Side-chain changes in a nanobody against a bacterial sigma 54 modulation protein

The nanobody covers a patch of beta strands, with adjoining loops and one side of a helix, on the bacterial sigma 54 modulation protein / S30EA ribosomal protein. This surface mixes small hydrophobic side chains with polar and charged ones. All structures here are predicted, and each verdict on binding is computed from their interfaces rather than measured.

Target sequence: MQIQVNTDDNISGRETLVARVQEDVEQGLARFAQQVTRIEVHLSDENAAKPGDSDKRCLMEARPSGQKPVAVTHMAATLPEAWAGAIKKLRALLDTQLGKLNEKKGAESIRDNDLR

Starting nanobody: QVQLQESGGGLVQPGGSLRLSCAASGFTVRDKAMGWFRQAPGKEREFVAASFALFGVANYADSVKGRFTISTDNAKNTVYLQMNSLNSGDTAVYYCAAMDGEVIEYFDPNQYAYWGQGTQVTVSS

Here is the predicted structure of the unmutated complex.
């Protein structure tokens, strides 16, 4: 499972931040590693010039093998809270969508789950 | 009150170009996933392009990749679709749409809460 992290120009400390996001996504979405080929994380500090709550945003996109990408957004007061919330939402979405697909196919598809 | 108003459609020769505009009111286009769809007579509405300008994301249908470009002018609160190298298969009514949820599926018209009236694009034979 490949994890790409993108940040906007308002976010400092990108190298350390990227490593933390990659670790958290790998841990939080580990059970989908054979079904999802790529995770893209987009972080934004929307209102760096305006003080306020919930002004950090995360868009997290999953690319399941052979399927259209799906994404979730989450807003929070801090960047770690934004990506943590996005991980939880994306995990719930993937549990529902990939769980239903596996049930409809009967036994899991060997080709879809056997990434050589 | 959310409103989307498309403009810029018309008649064009094959190989020609048009730029469609979608002026939005009632929300900030930068903060929402925005899409362009099209519908030819007797066919279902199909995905053309989508953007989420806040995150710098754009997606295109395979049939338009390399020919069409979606963009956003935040100052005018307007989304554009630049259409180049047009052919007869591009003849359709083009619709602008906006999502209003936290689950983003760019390619699915059922995920878009708001729609414009449409603008006709006709590529002459």
């Amino acid at each position: 499972m490949q994890i790409q992290v993108n940040t906007d120009d308002n976010i400092s400390g990108r190298e350390t931040l990227v490593a933390r996001v990659q670790e958290d996504v790998e841990q939080g979405l580990a059970r989908f590693a054979q079904q999802v080929t790529r995770i893209e994380v987009h972080l934004s500090d929307e209102n760096a010039a305006k003080p306020g709550d919930s002004d950090k945003r995360c868009l997290m996109e999953a690319r399941p093998s052979g399927q259209k990408p799906v994404a979730v957004t989450h807003m929070a007061a801090t960047l770690p809270e934004a990506w943590a919330g996005a991980i939880k939402k994306l995990r719930a979405l993937l549990d529902t969508q990939l769980g239903k697909l596996n049930e409809k196919k009967g036994a899991e598809s060997i080709r879809d789950n056997d990434l050589r | 009150q959310v409103q989307l108003q498309e403009s810029g459609g018309g008649l064009v020769q094959p190989g020609g170009s048009l730029r469609l505009s979608c002026a939005a009111s009632g929300f900030t286009v930068r903060d929402k996933a925005m899409g362009w769809f099209r519908q030819a007579p007797g066919k279902e509405r199909e995905f053309v392009a989508a953007s989420f300008a806040l995150f710098g994301v754009a997606n295109y249908a395979d049939s338009v990749k390399g020919r069409f470009t979606i963009s956003t002018d935040n100052a005018k609160n307007t989304v554009y679709l630049q259409m180049n190298s047009l052919n007869s298969g591009d003849t359709a009514v083009y619709y602008c749409a906006a999502m209003d949820g936290e689950v983003i599926e760019y390619f699915d018209p059922n995920q878009y809460a708001y729609w414009g009236q449409g603008t006709q694009v006709t590529v002459s034979s």

Numbering runs sequentially along each chain, without an antibody scheme, and all changes are in the binder. At the start, R30 and D31 of CDR1 form salt bridges with target E46 and R57, respectively. CDR2 lays F52, L54, F55 and V57 across the strands. In CDR3, E102 and I104 make backbone hydrogen bonds with target T73 and A71, while V103, E105 and F107 rest against the neighbouring helix, strand and loop.

The first design, G56R/Y106W, is predicted to bind better than the start and becomes the incumbent, the best design so far and the base for further changes. In CDR3, Y106 only grazes target L59 and E61, whereas W106 packs against the leucine and hydrogen-bonds to the glutamate. An indole offers both a broad nonpolar face and an NH donor, which suits this mixed site. Position 56 in CDR2 has no stable contact before or after, so tryptophan is the likelier contributor, although it is not tested alone.

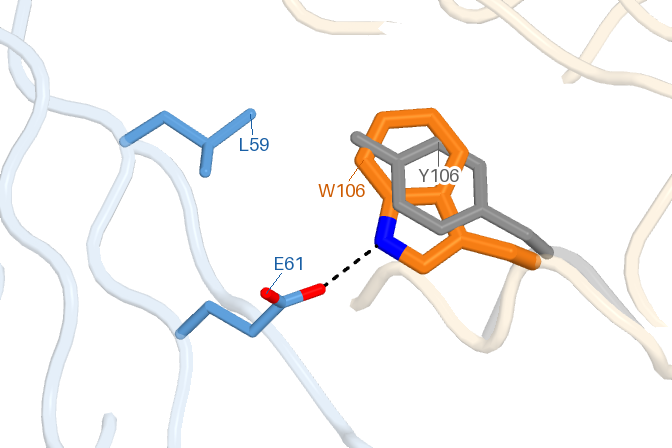
Y106W beside target L59 and E61, with the old side chain in gray, the new one in orange and target residues in blue. Each close-up shows one of several predicted models, with close polar atoms joined by dashes; the text goes by what most predictions agree on, which may be fewer bonds.

F55I/F107Y is predicted to bind far worse than the incumbent. F55 in CDR2 spans target H42, S44, R57, C58 and L59, and F107 in CDR3 lies against target loop residues K68 and P69. The variant cannot be placed reliably on the target, so its contacts are unknown. Loss of the broad ring at 55 is a plausible cause, but the paired changes leave this open.

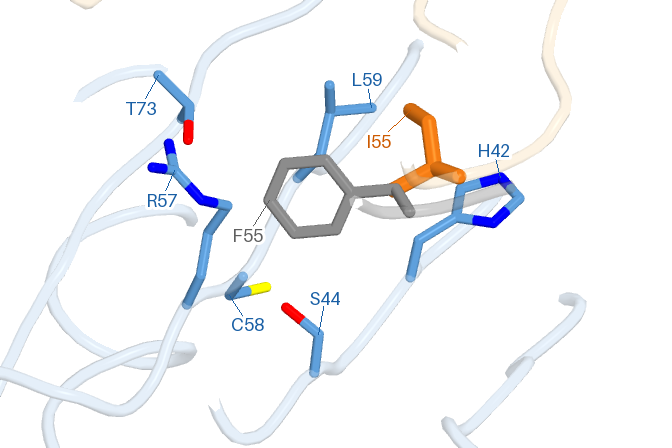
F55I among target H42, S44, R57, C58, L59 and T73.

With R30G/D31G/R56I, the nanobody is predicted to bind worse. The glycines remove the CDR1 salt bridges to target E46 and R57, and I56, like the arginine it replaces, finds no lasting partner. The cost could reflect lost charge pairing, a more flexible loop, or both.

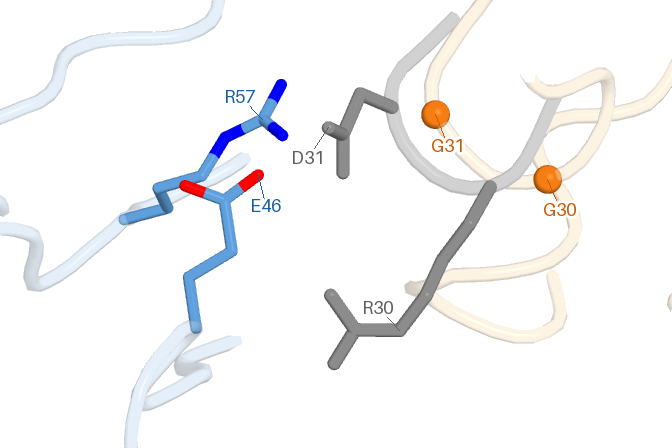
R30G and D31G near target E46 and R57.

Predicted binding is far worse for V57A/I104Y. Binder A57 still meets target H42, and Y104 keeps the backbone bond to target A71 while spreading onto V72 and T73. Binder F55, N59 and W106 also gain contacts, but D31 loses its salt bridge to target R57 and L54 leaves target S44. The bulky tyrosine may shift how the binder sits, or alanine may fill its site poorly. Either way, added contacts need not mean a better fit.

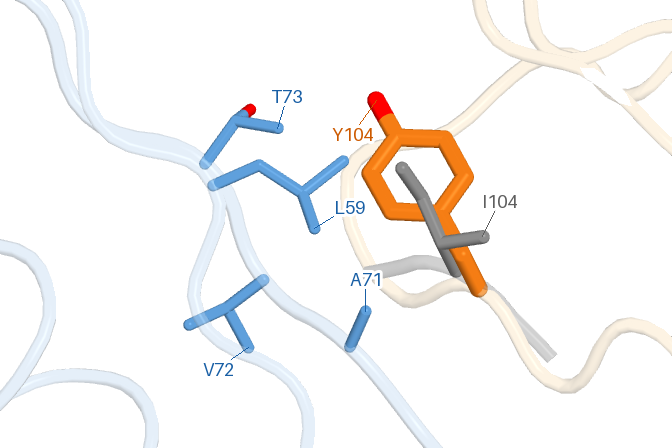
I104Y with target L59, A71, V72 and T73.

E102D/I104L/F107Y leaves predicted binding about the same, and the incumbent stays. D102 preserves the backbone bond to target T73 and the salt bridge to target K89, against which it now also packs. L104 keeps its hold on target A71 and reaches L59, while Y107 covers the same loop residues as phenylalanine. These conservative CDR3 changes largely reproduce the existing chemistry.

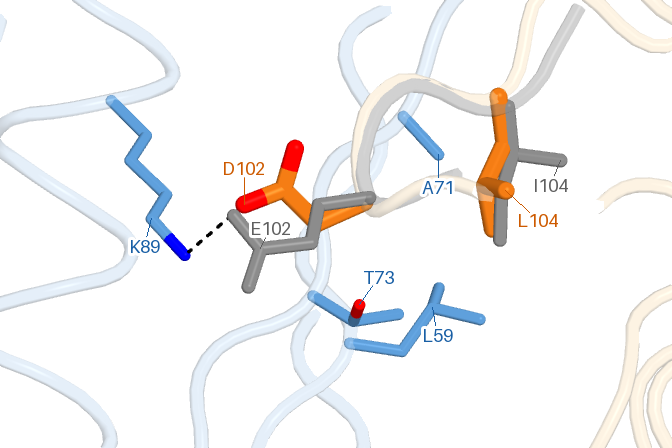
E102D and I104L with target L59, A71, T73 and K89.

The single change E102Y is predicted to bind better and is carried forward. Tyrosine gives up the salt bridge to target K89, instead packing against that lysine and target V72, with the backbone bond to T73 intact. Lysine has a long hydrocarbon stem, and covering it together with a valine may be worth more than a charge pair that competes with water.

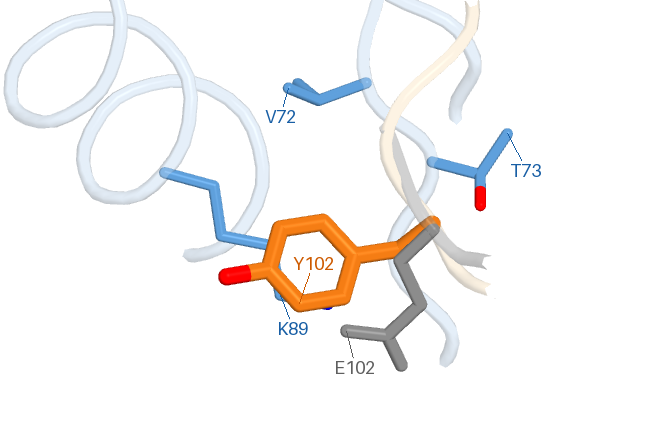
E102Y beside target V72, T73 and K89.

L54N/F55R/F107V is expected to bind far worse than this new incumbent. Before the changes, L54 lies against target S44, E46 and R57, next to the patch under F55, and F107 covers target K68 and P69. Afterwards, no dependable binding arrangement emerges. The design cuts hydrophobic surface in both CDR2 and CDR3 and would bring a positive charge near target R57, any of which could contribute.

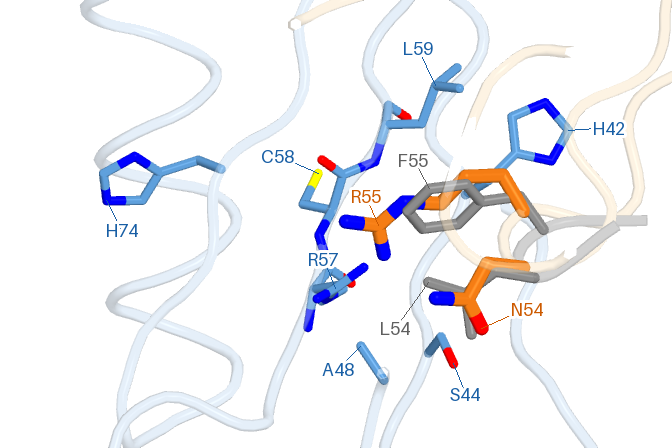
F55R and L54N, laid onto the earlier design's pose, with target residues including H42, S44, R57 and L59.

For D31L/R56Q/E105L, the prediction is also far worse binding. In the incumbent, D31 only brushes target R57, and binder R56 is at the margin of target D8 and D9. E105 in CDR3 is more engaged, resting on target V70 and hydrogen-bonding to Q97. A leucine side chain cannot make that bond, but the variant's placement is too uncertain to assign the loss to one change.

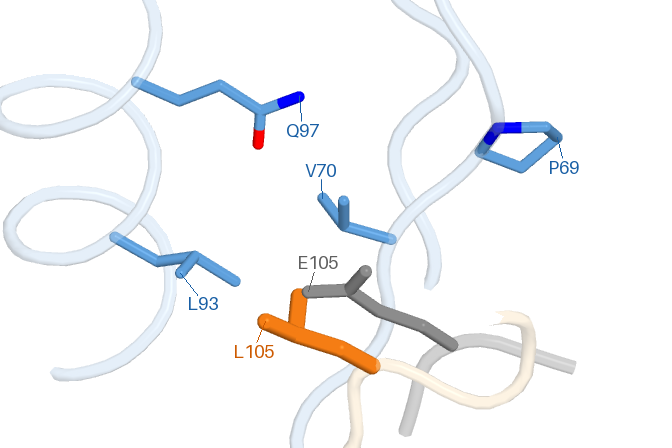
E105L near target P69, V70, L93 and Q97.

I104L/F107Y, now made alongside Y102, is predicted to bind worse. L104 retains the backbone bond and adds packing against target L59 and T73, but Y107 keeps only target K68 of its loop partners. Elsewhere, binder F52 loses target T73 and Y102 loses target V72. The same pair was tolerated together with E102D, which suggests that its effect depends on its neighbours and that here it disturbs the packing of Y102.

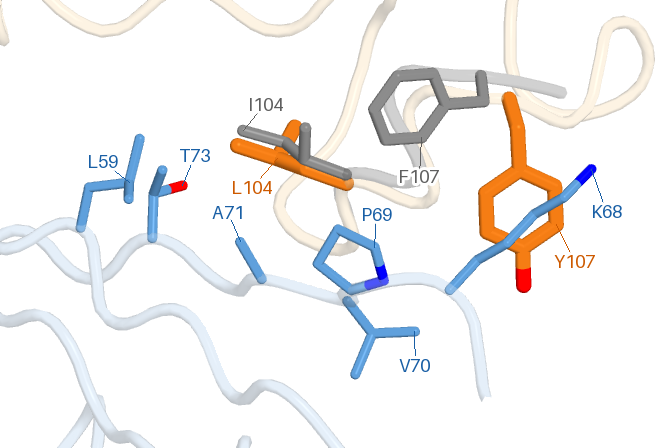
I104L and F107Y with target L59, K68, P69, V70, A71 and T73.

The design carrying Y102E/V103I is predicted to bind worse as well. Glutamate regains the salt bridge to target K89 but gives up the ring's packing on K89 and V72. I103 touches target L93 much as valine does. The result agrees with the earlier preference for tyrosine at 102, although a cost from isoleucine cannot be excluded.

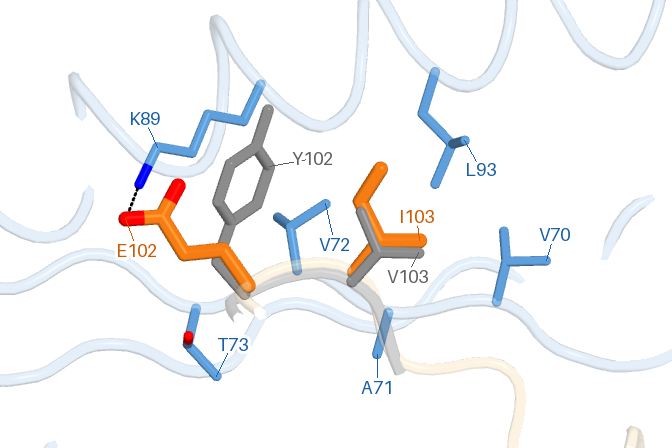
Y102E and V103I with target residues including V72, T73, K89 and L93.

L54N alone makes little difference to predicted binding and is not adopted. Leucine packs against target S44, E46 and R57, whereas asparagine stays against R57 and forms a hydrogen bond to S44 involving the backbone. The polar contact may offset the lost packing. This tolerance points toward F55R or F107V as the main liability in the earlier triple change.

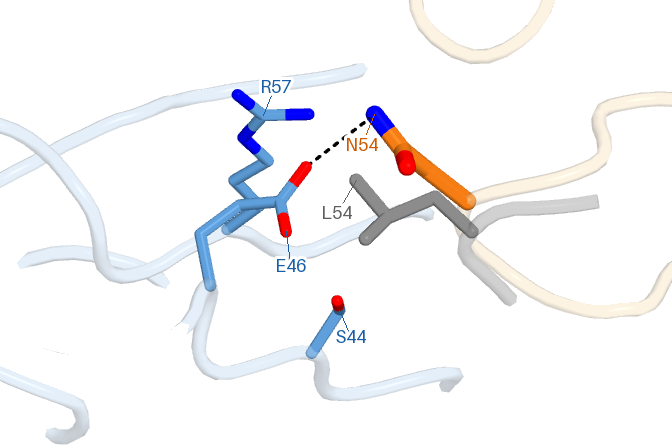
L54N beside target S44, E46 and R57.

M99N/E105Y/Q111R is predicted to bind better, and all three CDR3 changes enter the incumbent. Y105 keeps the glutamate's partners, packing against target V70 and hydrogen-bonding to Q97, while binder W106 gains contact with target A71. Positions 99 and 111 make no persistent target contact in either form. A ring may cover the valine better while still offering a polar group, but indirect effects on loop shape are also possible, and the contacts do not settle which change matters.

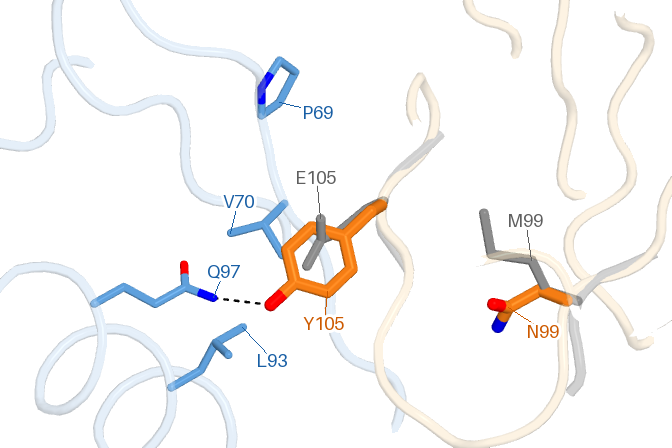
E105Y and M99N, with target P69, V70, L93 and Q97.

On its own, F55I is predicted to bind far worse. Isoleucine still reaches target H42 and L59 but no longer covers S44, R57 or C58, and the salt bridge from binder D31 to target R57 disappears too. Hydrophobic character alone therefore seems insufficient: a flat ring can lie across neighbouring strands in a way that a short, branched side chain cannot. This change could by itself account for the result of F55I/F107Y.

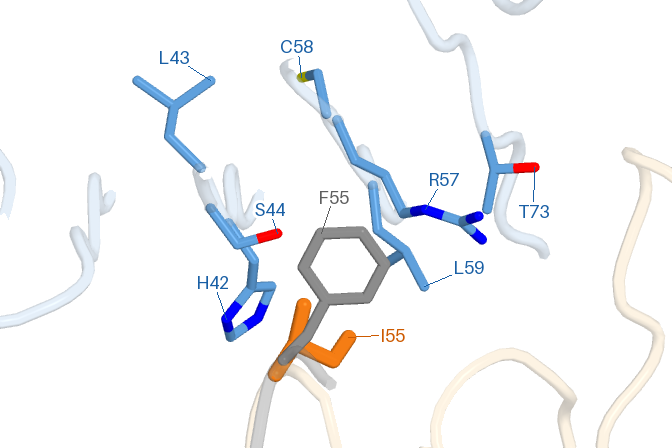
F55I with target residues including H42, S44, R57, C58 and L59.

V103Y/I104T gives far worse predicted binding. In the incumbent, V103 sits just within reach of target V70, A71, V72 and L93, and I104 both packs against target A71 and pairs with its backbone. The variant has no trustworthy modelled position. Tyrosine might crowd the junction of strand and helix, and threonine might weaken the nonpolar packing, but neither effect is isolated.

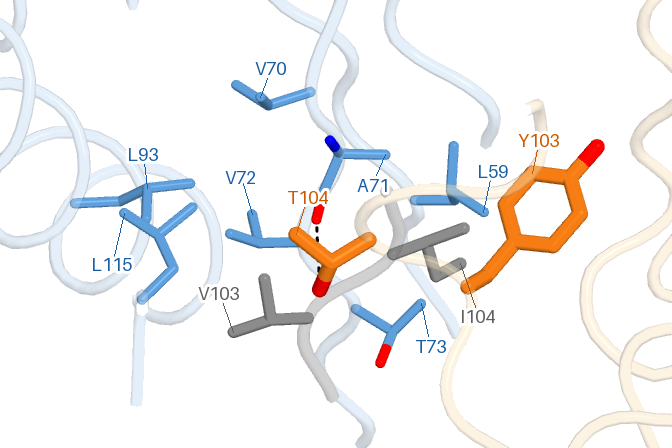
V103Y and I104T with target residues including V70, A71, V72 and L93.

D31L/Y105F is likewise expected to bind far worse. The changes remove the carboxylate that pairs with target R57 and the hydroxyl available to target Q97, and the resulting complex is too uncertain to read. Both designs containing D31L fare badly, but both also strip the polar group from position 105, so the two explanations remain entangled.

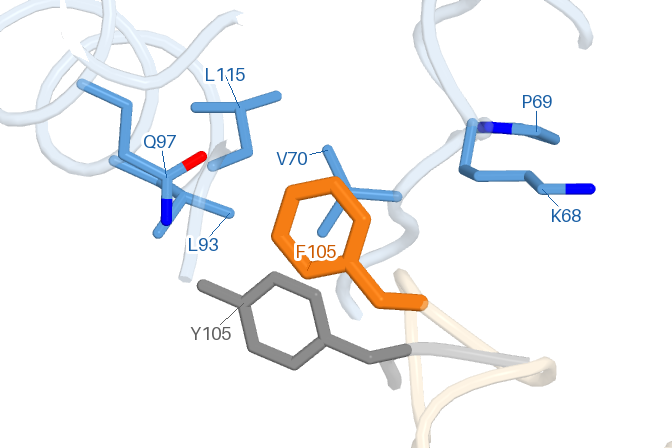
Y105F, laid onto the earlier design's pose, with target residues including P69, V70, L93 and Q97.

D31A is predicted to bind about as well as the incumbent, which is retained. Alanine loses the salt bridge and only skims target R57, so that charge pair appears dispensable. The D31L designs therefore more likely suffer from leucine itself or from their accompanying changes. Similarly, the cost of R30G/D31G/R56I probably has a source other than this bridge.

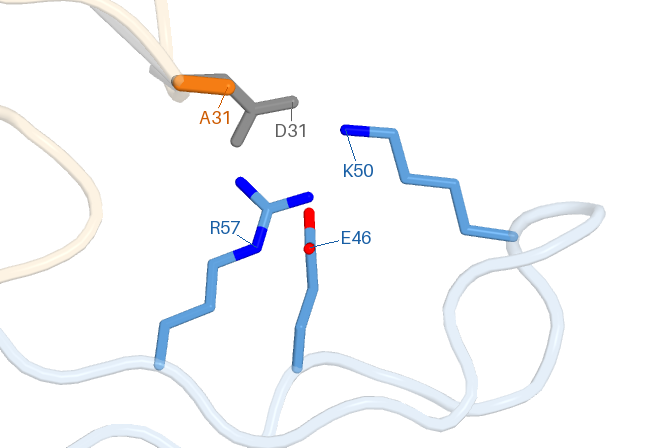
D31A near target E46, K50 and R57.

The best design overall is G56R/M99N/E102Y/E105Y/Y106W/Q111R. It is predicted to bind far better than the starting nanobody, and its interface is modelled with confidence.

Final nanobody: QVQLQESGGGLVQPGGSLRLSCAASGFTVRDKAMGWFRQAPGKEREFVAASFALFRVANYADSVKGRFTISTDNAKNTVYLQMNSLNSGDTAVYYCAANDGYVIYWFDPNRYAYWGQGTQVTVSS

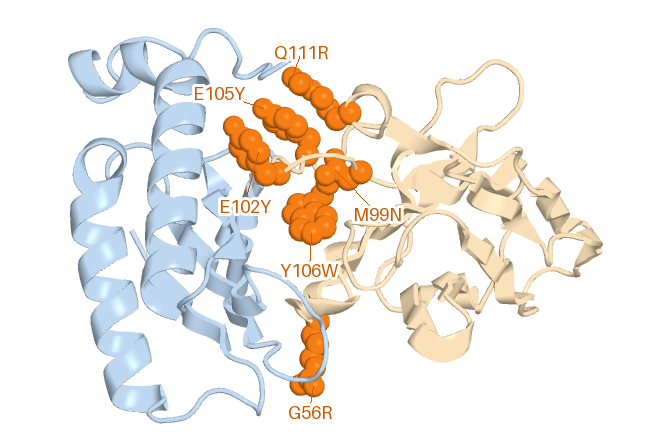
The final complex, with the target in pale blue, the binder in pale orange and side chains that differ from the start as orange spheres.

Against this target, the predictions favor aromatic side chains spread over the strands, around a CDR3 whose backbone pairs with target A71 and T73 through positions 104 and 102. Single changes give the firmest evidence: phenylalanine over isoleucine at 55, covering the patch around target H42, R57 and L59, and tyrosine over glutamate at 102, against target V72 and K89. Combined changes also support rings that carry a hydrogen-bonding group, with W106 at target L59 and E61, and Y105 at target V70 and Q97. The favored design keeps R30, F52, V57, V103, I104 and F107, although their individual contributions are untested, while position 54 tolerates asparagine and 31 tolerates alanine. The predictions argue most clearly against removing the ring at 55 and, less certainly, against tyrosine at 103, tyrosine or threonine at 104, and leucine at 31 combined with a purely nonpolar residue at 105.